Side chains at the interface of a nanobody and a DUF1905 protein

The starting design is a nanobody (VHH) that meets its target, a DUF1905 domain-containing protein from the Patescibacteria group, with all three CDR loops and part of its framework. Nothing here was measured: the structures and the effects on binding are all computed. Numbering runs sequentially along each chain and follows no antibody scheme.

Target: MKKVLVKKNLGKKVKKIKKYKLTLKVWKWPGDGAWHFVTLPKNLYTEIRGIHGKGMVPIRTTVYKTTWDNSLFPHTQSQSYILAIRKSVRNAEGIFEGDEIPVSFVLR

Starting nanobody: QVQLQESGGGLVQPGGSLRLSCAASGSVTSIAIAGWYRQPPGKQREWVATIDLDSIADYADSVKGRFAISRDNAKNTVYLQMNDLKPEDTAVYYCNADTDVGVSWGQGTQVTVSS

Computed backbone of the complex, before any changes:
């Protein structure tokens, strides 16, 4: 699998992986079975699409003491990325709908 | 542990149709979000389509109107219906899904559009 590396700036050597750090509110997708998400600020939508291009963005996310691999999803209705906080992470860290949580991630 | 298996690729004439499937197995009980990507010969992998939990889809301009992504949550399966296929659609097609047990990519399925 090839990342978006070839879409990076030509002639610029990137030696440091940018780490994004945010405090975000957990919301629940409407309906039964309730996936939970956080929504990234709109300025990151422009920034990260400029780096990665269209589509889902592979990331490695950390909340509190849990780190996992997932994806940013380009949510058309909000013109923002959303990031799922899967049930195993919520159980491990005691996270509920409405919580504000410290989310960090790197692009993979 | 999540495993994705693509199927439905093959050789087809221009104007033809194919339906790709991407089945999630292992201990997966739910798919949050998924997408289809393709890698044309000698080119970088490119995005084709994404689908959310409400089956709201988005498409690359090059396939809009010809391709349709869908999902069957009971089967943990994502589909790509490809209609009016063109030689430039020739590629290895990959699915990717973010599931309740992890993210995964499939191994890819070859689609070849040639007369």
């Amino acid at each position: 699998m090839k990342k978006v590396l070839v879409k990076k700036n030509l002639g610029k050597k990137v030696k440091k992986i940018k780490k994004y750090k945010l405090t975000l509110k957990v919301w629940k997708w409407p309906g039964d079975g309730a996936w939970h998400f956080v929504t990234l600020p709109k300025n990151l939508y422009t920034e990260i699409r400029g780096i990665h291009g269209k589509g889902m963005v592979p990331i490695r996310t950390t909340v509190y003491k849990t780190t996992w691999d997932n994806s940013l999803f380009p949510h058309t209705q909000s013109q923002s990325y959303i990031l799922a906080i899967r049930k195993s992470v919520r159980n491990a860290e005691g996270i509920f709908e409405g919580d504000e949580i410290p989310v960090s991630f790197v692009l993979r | 542990q999540v495993q994705l298996q693509e199927s439905g690729g093959g050789l087809v004439q221009p104007g033809g149709s194919l339906r790709l499937s991407c089945a999630a197995s292992g201990s997966v009980t739910s798919i949050a979000i998924a997408g289809w990507y393709r890698q044309p010969p000698g080119k970088q992998r490119e995005w084709v389509a994404t689908i959310d939990l409400d089956s709201i889809a988005d498409y690359a301009d090059s396939v809009k109107g010809r391709f349709a992504i869908s999902r069957d949550n009971a089967k943990n399966t994502v589909y790509l219906q490809m209609n009016d296929l063109k030689p430039e659609d020739t590629a290895v097609y990959y699915c990717n899904a973010d599931t309740d047990v992890g993210v995964s990519w499939g191994q890819g399925t070859q689609v070849t559009v040639s007369s």

In CDR1, S30 and A32 lie against the target's W35, while I33 reaches its M56 and F73. CDR2 covers an aromatic patch made of the target's W29, W35, F37 and F73. From the nanobody framework, Y37 hydrogen-bonds to the backbone of target M56, and W47 rests on target K54 and G55. In CDR3, D98 and T99 engage the target's R86.

Each variant is compared with the reference, the best design up to that point, which at first is the starting design. Replacements are always in the nanobody.

D54 in CDR2 leans on the target's W29 and hydrogen-bonds to it. What happens when D54G removes the side chain?

Prediction: The calculation is essentially indifferent, and the reference stays. Glycine makes no lasting contact with the target, which suggests that the aspartate brings little net benefit.

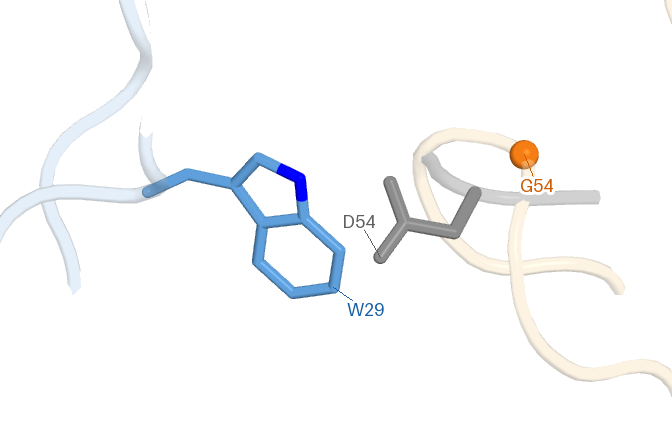
D54G beside target W29, with the old side chain in gray, the new one in orange and target residues in blue. Only one of the repeated predictions is pictured each time, with dashes for its possible hydrogen bonds; a bond that most other predictions lack is treated as absent in the text.

What if the same aspartate, with its hydrogen bond to target W29, becomes serine in D54S?

Prediction: This variant is predicted to improve binding and becomes the reference. Serine keeps both the contact and the hydrogen bond. A charge beside a tryptophan may cost as much in lost hydration as its contact repays, whereas a neutral hydroxyl makes the contact more cheaply.

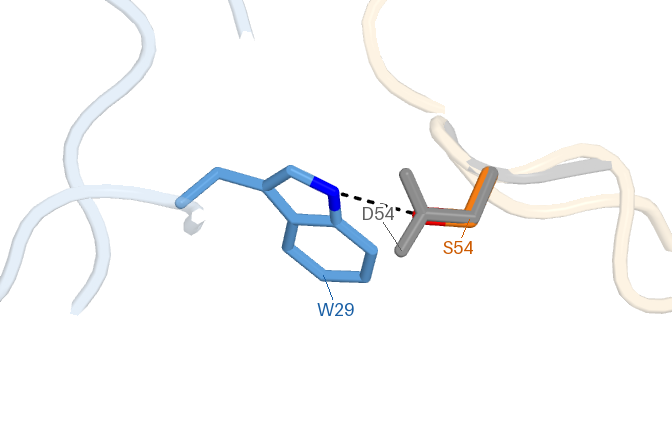
D54S and the target's W29.

D52 in CDR2 touches the target's W29 and F73, and N96 in CDR3 touches its M56. How does D52S fare together with N96H?

Prediction: The pair is strongly disfavored by the calculation. No reliable binding arrangement emerges, so there are no new contacts to interpret, and neither replacement can be singled out.

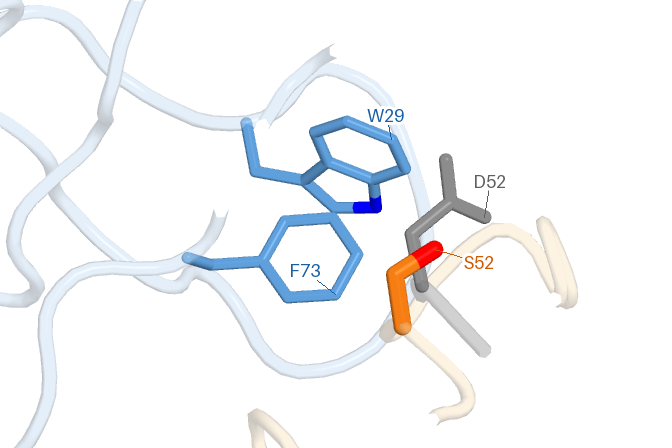
D52S with target W29 and F73.

I33 in CDR1 and T50 in CDR2 both rest against the target's M56 and F73. What follows from shrinking one and enlarging the other, with I33S and T50F?

Prediction: Binding is predicted to be severely impaired, and the nanobody cannot be placed with confidence. Serine may give up useful hydrophobic surface, phenylalanine may crowd the site, or both.

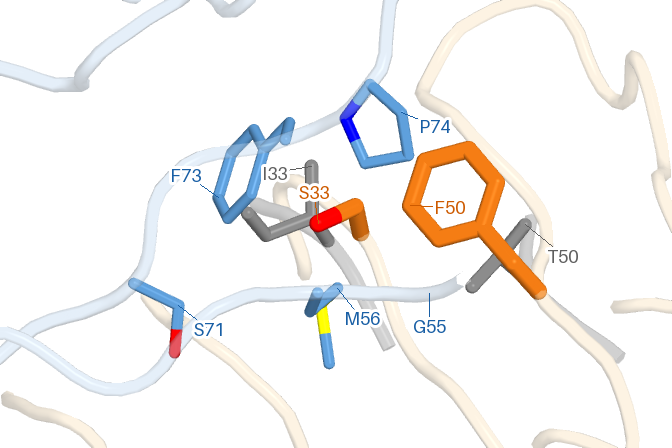
I33S and T50F near target G55, M56, S71, F73 and P74.

G35, at the end of CDR1, only grazes the target's M56. What does a branched hydrophobic side chain do there, in G35V?

Prediction: It is predicted to be very damaging, leaving no dependable model of the complex. Perhaps the absence of a side chain is what leaves room for the target's methionine.

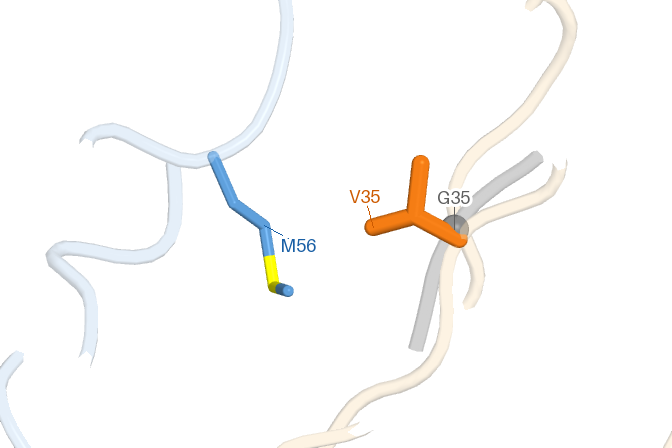
G35V next to target M56.

A32 in CDR1 sits against the target's W35. How does the larger hydrophobic group of A32L compare?

Prediction: The calculation disfavors it heavily. Leucine touches target W35 and also F37, but the nanobody's S30 loses its contact and hydrogen bond with W35, and its T99 loses the backbone hydrogen bond to target R86. The added bulk probably wedges the surfaces apart.

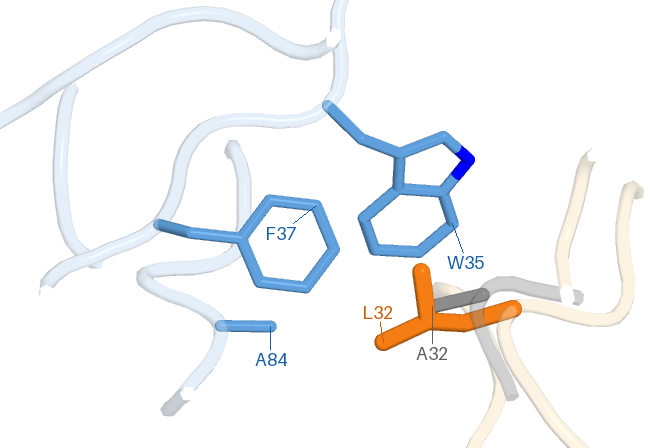
A32L with target W35, F37 and A84.

In CDR3, T99 hydrogen-bonds through its backbone to the target's R86, and V103 lies against target D69 and N70. What do T99G and V103I do together?

Prediction: A large loss of binding is predicted. Glycine keeps the backbone bond, but isoleucine touches only N70, and the nanobody's D98 slips off that residue. These small shifts hardly explain so large an effect, although glycine could make the loop more flexible.

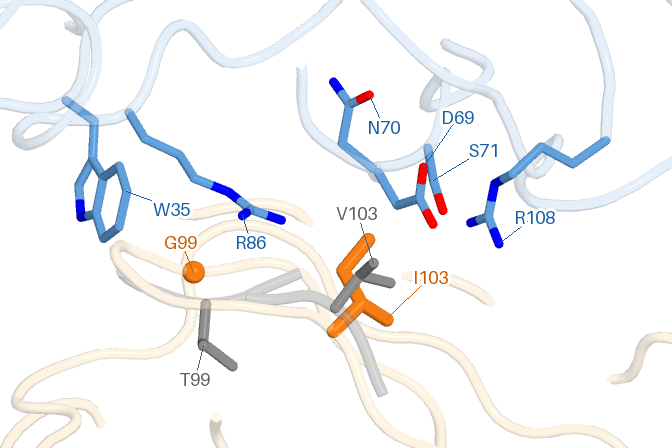
T99G and V103I among target W35, D69, N70, S71, R86 and R108.

G35 has only a glancing contact with the target's M56. What about a polar side chain there, with G35D?

Prediction: This replacement is predicted to impair binding. Aspartate touches M56 and hydrogen-bonds to its backbone, yet the nanobody's T50 loses target M56 and F73, and its D52 loses target W29. As with valine, a side chain here seems to disturb the surrounding fit, and the new bond does not compensate.

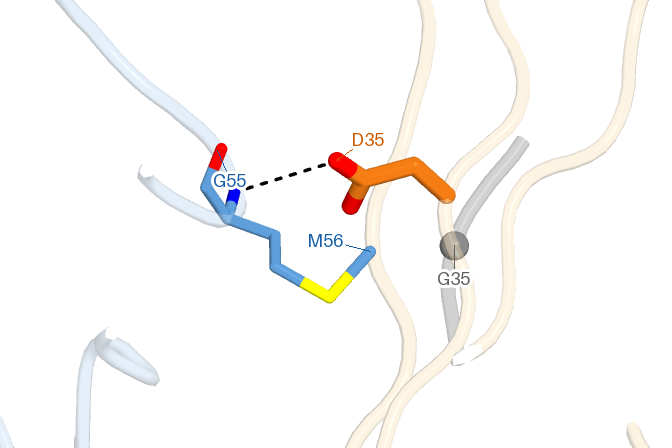
G35D beside target G55 and M56.

I33 contacts the target's M56 and F73. What is the effect of an aromatic ring in its place, I33F?

Prediction: The variant is favored by the calculation and becomes the reference, carrying D54S with it. Phenylalanine keeps both partners and adds target F37 and I82, although the nanobody's N96 largely lets go of M56. The ring appears to fill hydrophobic space that isoleucine cannot reach.

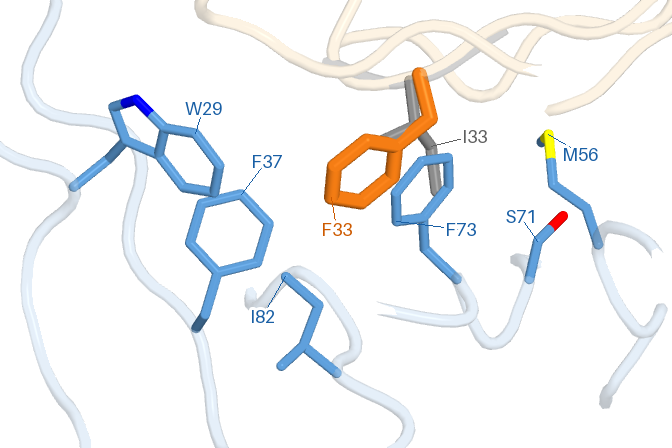
I33F among target W29, F37, M56, S71, F73 and I82.

D98 in CDR3 touches the target's N70 and S71, hydrogen-bonds to the S71 backbone and forms a salt bridge with R86. How does D98L, similar in shape but nonpolar, perform?

Prediction: It is predicted to be highly damaging. Leucine meets target W35, S71 and A84 but can make neither polar interaction. The nanobody's T99 also loses its bond to R86, and its F33 and T50 come away from target M56. The acid probably anchors CDR3 and helps position the rest of the interface.

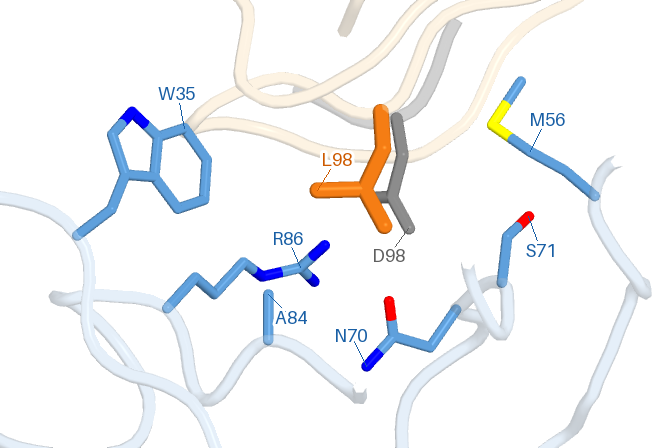
D98L with target W35, M56, N70, S71, A84 and R86.

N96 now just brushes the target's M56, while D100 in CDR3 rests on target W35. What comes of N96H combined with D100Y?

Prediction: The calculation goes strongly against this pair. Histidine settles against M56, tyrosine touches target W35 and K87, and the nanobody's D61 gains a salt bridge to target K54. However, the nanobody's S30 loses its hold on W35 and its D52 leaves target W29. The larger rings may shift the whole nanobody, though their separate effects are unknown.

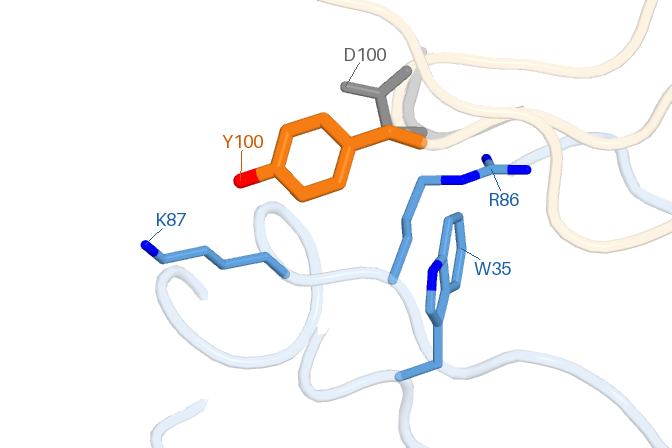
D100Y near target W35, R86 and K87.

D100 touches the target's W35, and its neighbor V101 has no persistent target contact. What do D100T and V101P change?

Prediction: Together they are predicted to impair binding. Threonine stays on W35 and proline skims target R86. Meanwhile the nanobody's D98 loses target N70 and its bond to the S71 backbone, and its F33 loses target M56. One possibility is that proline, which restricts the backbone, reshapes CDR3, but threonine may contribute too.

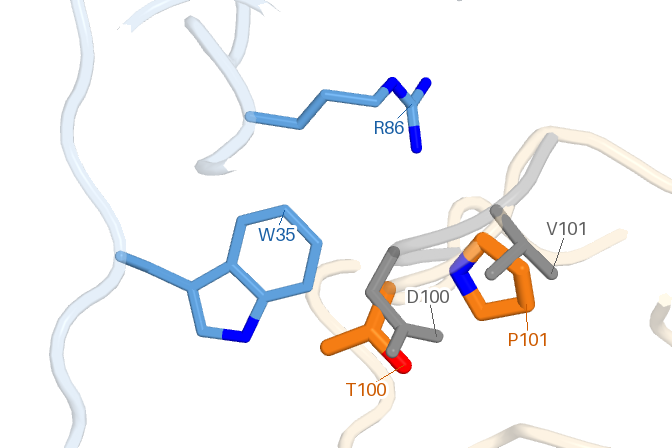
D100T and V101P with target W35 and R86.

G35 lies at the edge of the target's M56, and I51 in CDR2 scarcely meets target F73. What happens with G35D and I51W on the present reference?

Prediction: This variant is sharply disfavored. Aspartate again touches M56 and bonds to its backbone, while tryptophan gains nothing at F73. The nanobody's I56 reaches target Q77 and its D98 adds a bond to target S71, but its Y37 loses the bond to the M56 backbone, T50 loses M56, and D52 loses target W29. Aspartate may be displacing Y37, although the tryptophan's share is unresolved.

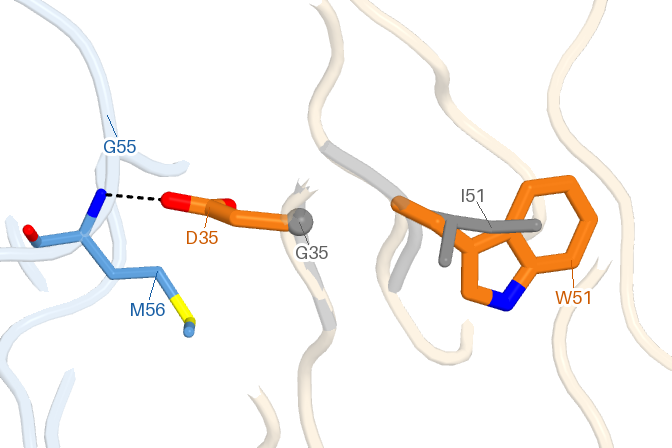
G35D and I51W, shown with target G55 and M56.

S54 hydrogen-bonds to the target's W29, and D100 lies on target W35. How do the longer, charged side chains of S54K and D100E fare?

Prediction: The calculation disfavors the combination. Lysine lies along W29 and trades serine's hydrogen bond for one to the backbone of target P30. Glutamate touches target W35, R86 and K87 and bonds to the K87 backbone. These contacts do not explain the decline, though it fits the idea that charge beside W29 is costly.

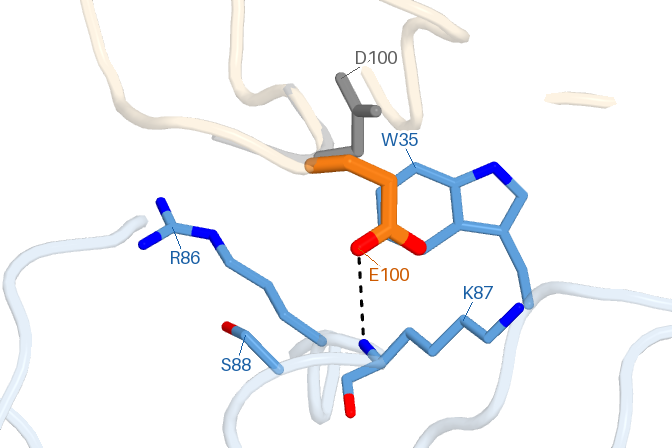
D100E with target W35, R86, K87 and S88.

In CDR2, T50 contacts the target's M56 and F73, while D58 only skirts target T76. What if both become serine, through T50S and D58S?

Prediction: Weaker binding is predicted. S50 keeps F73 but loses M56, and S58 stays as marginal as the aspartate. The missing methyl group of threonine is a plausible cause, though the two replacements are not separated.

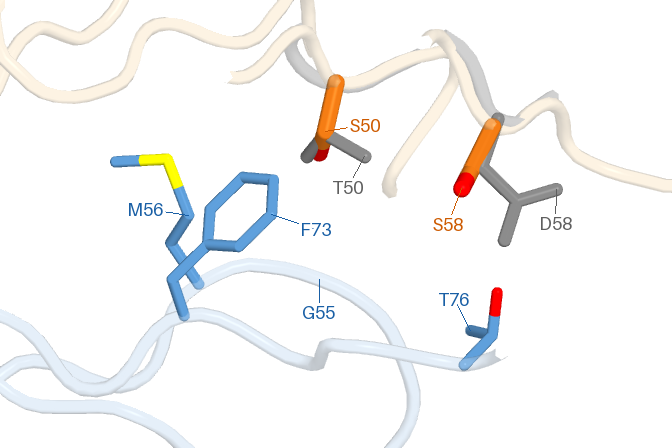
T50S and D58S near target G55, M56, F73 and T76.

L53 in CDR2 touches the target's W29, W35 and F37. D98 touches target N70 and S71, bonding to the S71 backbone and pairing with R86. What results from L53F with D98E?

Prediction: The pair is predicted to be advantageous, and both replacements enter the reference. Phenylalanine leaves W35, keeps W29 and F37, and adds target W27, H75 and I82. Glutamate preserves the N70 contact, the backbone bond and the salt bridge.

Around them, the nanobody's S30 gains a hydrogen bond to target D32, A32 reaches target F37, and F33 exchanges target I82 for S71. Its D52 leaves W29, and S54 gives up its hydrogen bond there. Broader aromatic packing with the acidic anchor intact is a likely explanation, but neither replacement can take the credit alone.

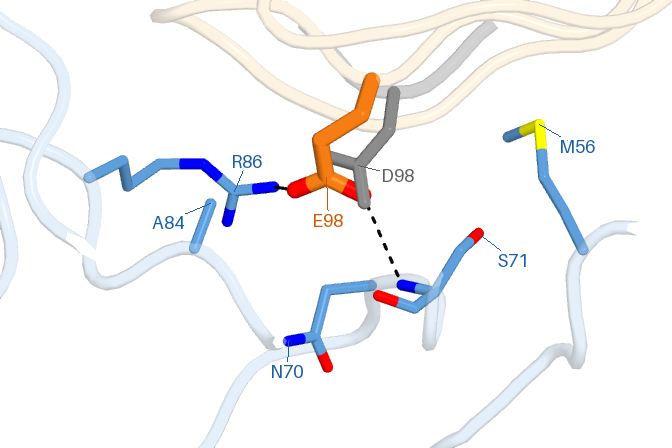
D98E among target M56, N70, S71, A84 and R86.

I51 hardly meets the target's F73, whereas F53 contacts target W27, W29, F37, H75 and I82. What do I51Y and F53M do?

Prediction: They are predicted to impair binding greatly. Tyrosine remains marginal at F73, and methionine loses W27 and H75. The nanobody's S30 also loses its bond to target D32, A32 loses target F37, and T50 loses target M56. A flexible chain may cover the aromatic patch less well than a ring, and bulk at position 51 may distort CDR2.

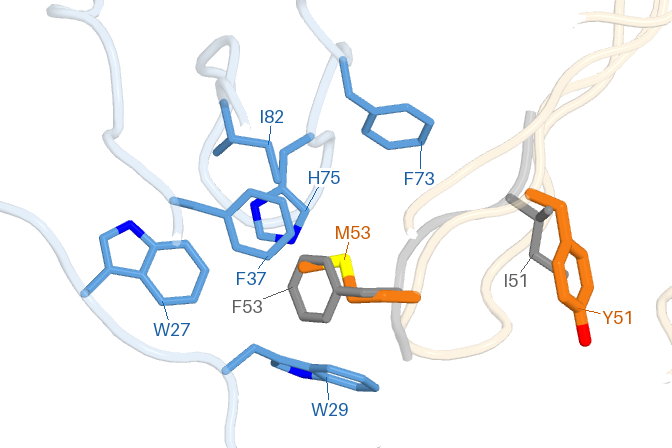
I51Y and F53M with target W27, W29, F37, F73, H75 and I82.

V103 rests against the target's D69 and N70. What does the smaller, polar side chain of V103S do?

Prediction: It is predicted to be tolerated, with no clear gain or loss, so the reference is unchanged. Serine only brushes target D69, N70, S71 and R86, suggesting that valine's contacts here matter little.

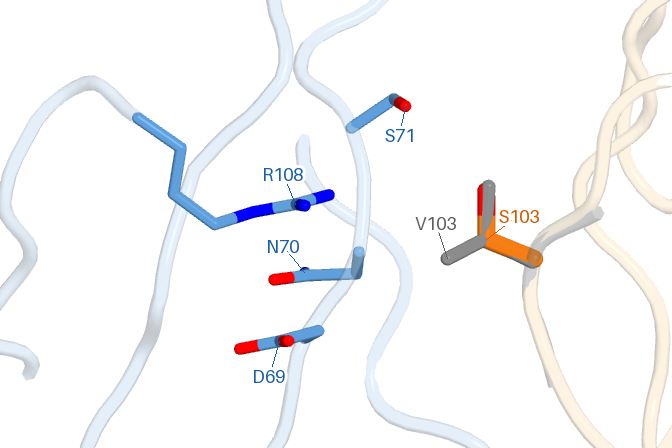
V103S beside target D69, N70, S71 and R108.

The best design overall carries I33F, L53F, D54S and D98E. The calculation favors it strongly over the starting design and models its interface with confidence.

Final nanobody: QVQLQESGGGLVQPGGSLRLSCAASGSVTSIAFAGWYRQPPGKQREWVATIDFSSIADYADSVKGRFAISRDNAKNTVYLQMNDLKPEDTAVYYCNAETDVGVSWGQGTQVTVSS

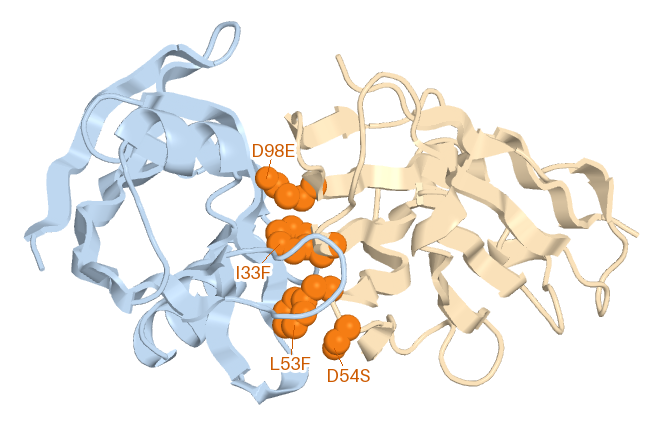
The final complex, with the target in pale blue, the nanobody in pale orange and the side chains that differ from the start as orange spheres.

What, then, does this target want from a binder? The predictions favor aromatic rings at nanobody positions 33 and 53, covering the hydrophobic surface formed by target W27, W29, F37, M56, F73 and I82. They favor an acid at position 98, pairing with target R86 and bonding to the S71 backbone, with the backbone of T99 also holding R86. Beside target W29, a small neutral serine is preferred at position 54. The favored designs also keep the nanobody's S30 against target W35, and its Y37 and T50 against target M56, while position 103 accepts either valine or serine.

The predictions argue against added bulk at position 32, against replacing the glycine at 35, and against a nonpolar residue at 98. Large rings at 51 and histidine at 96 appear only in disfavored pairs, so the case against them is less direct. Throughout, a new contact tends to be a poor trade when it loosens the existing hold on the target's W35, M56 or R86.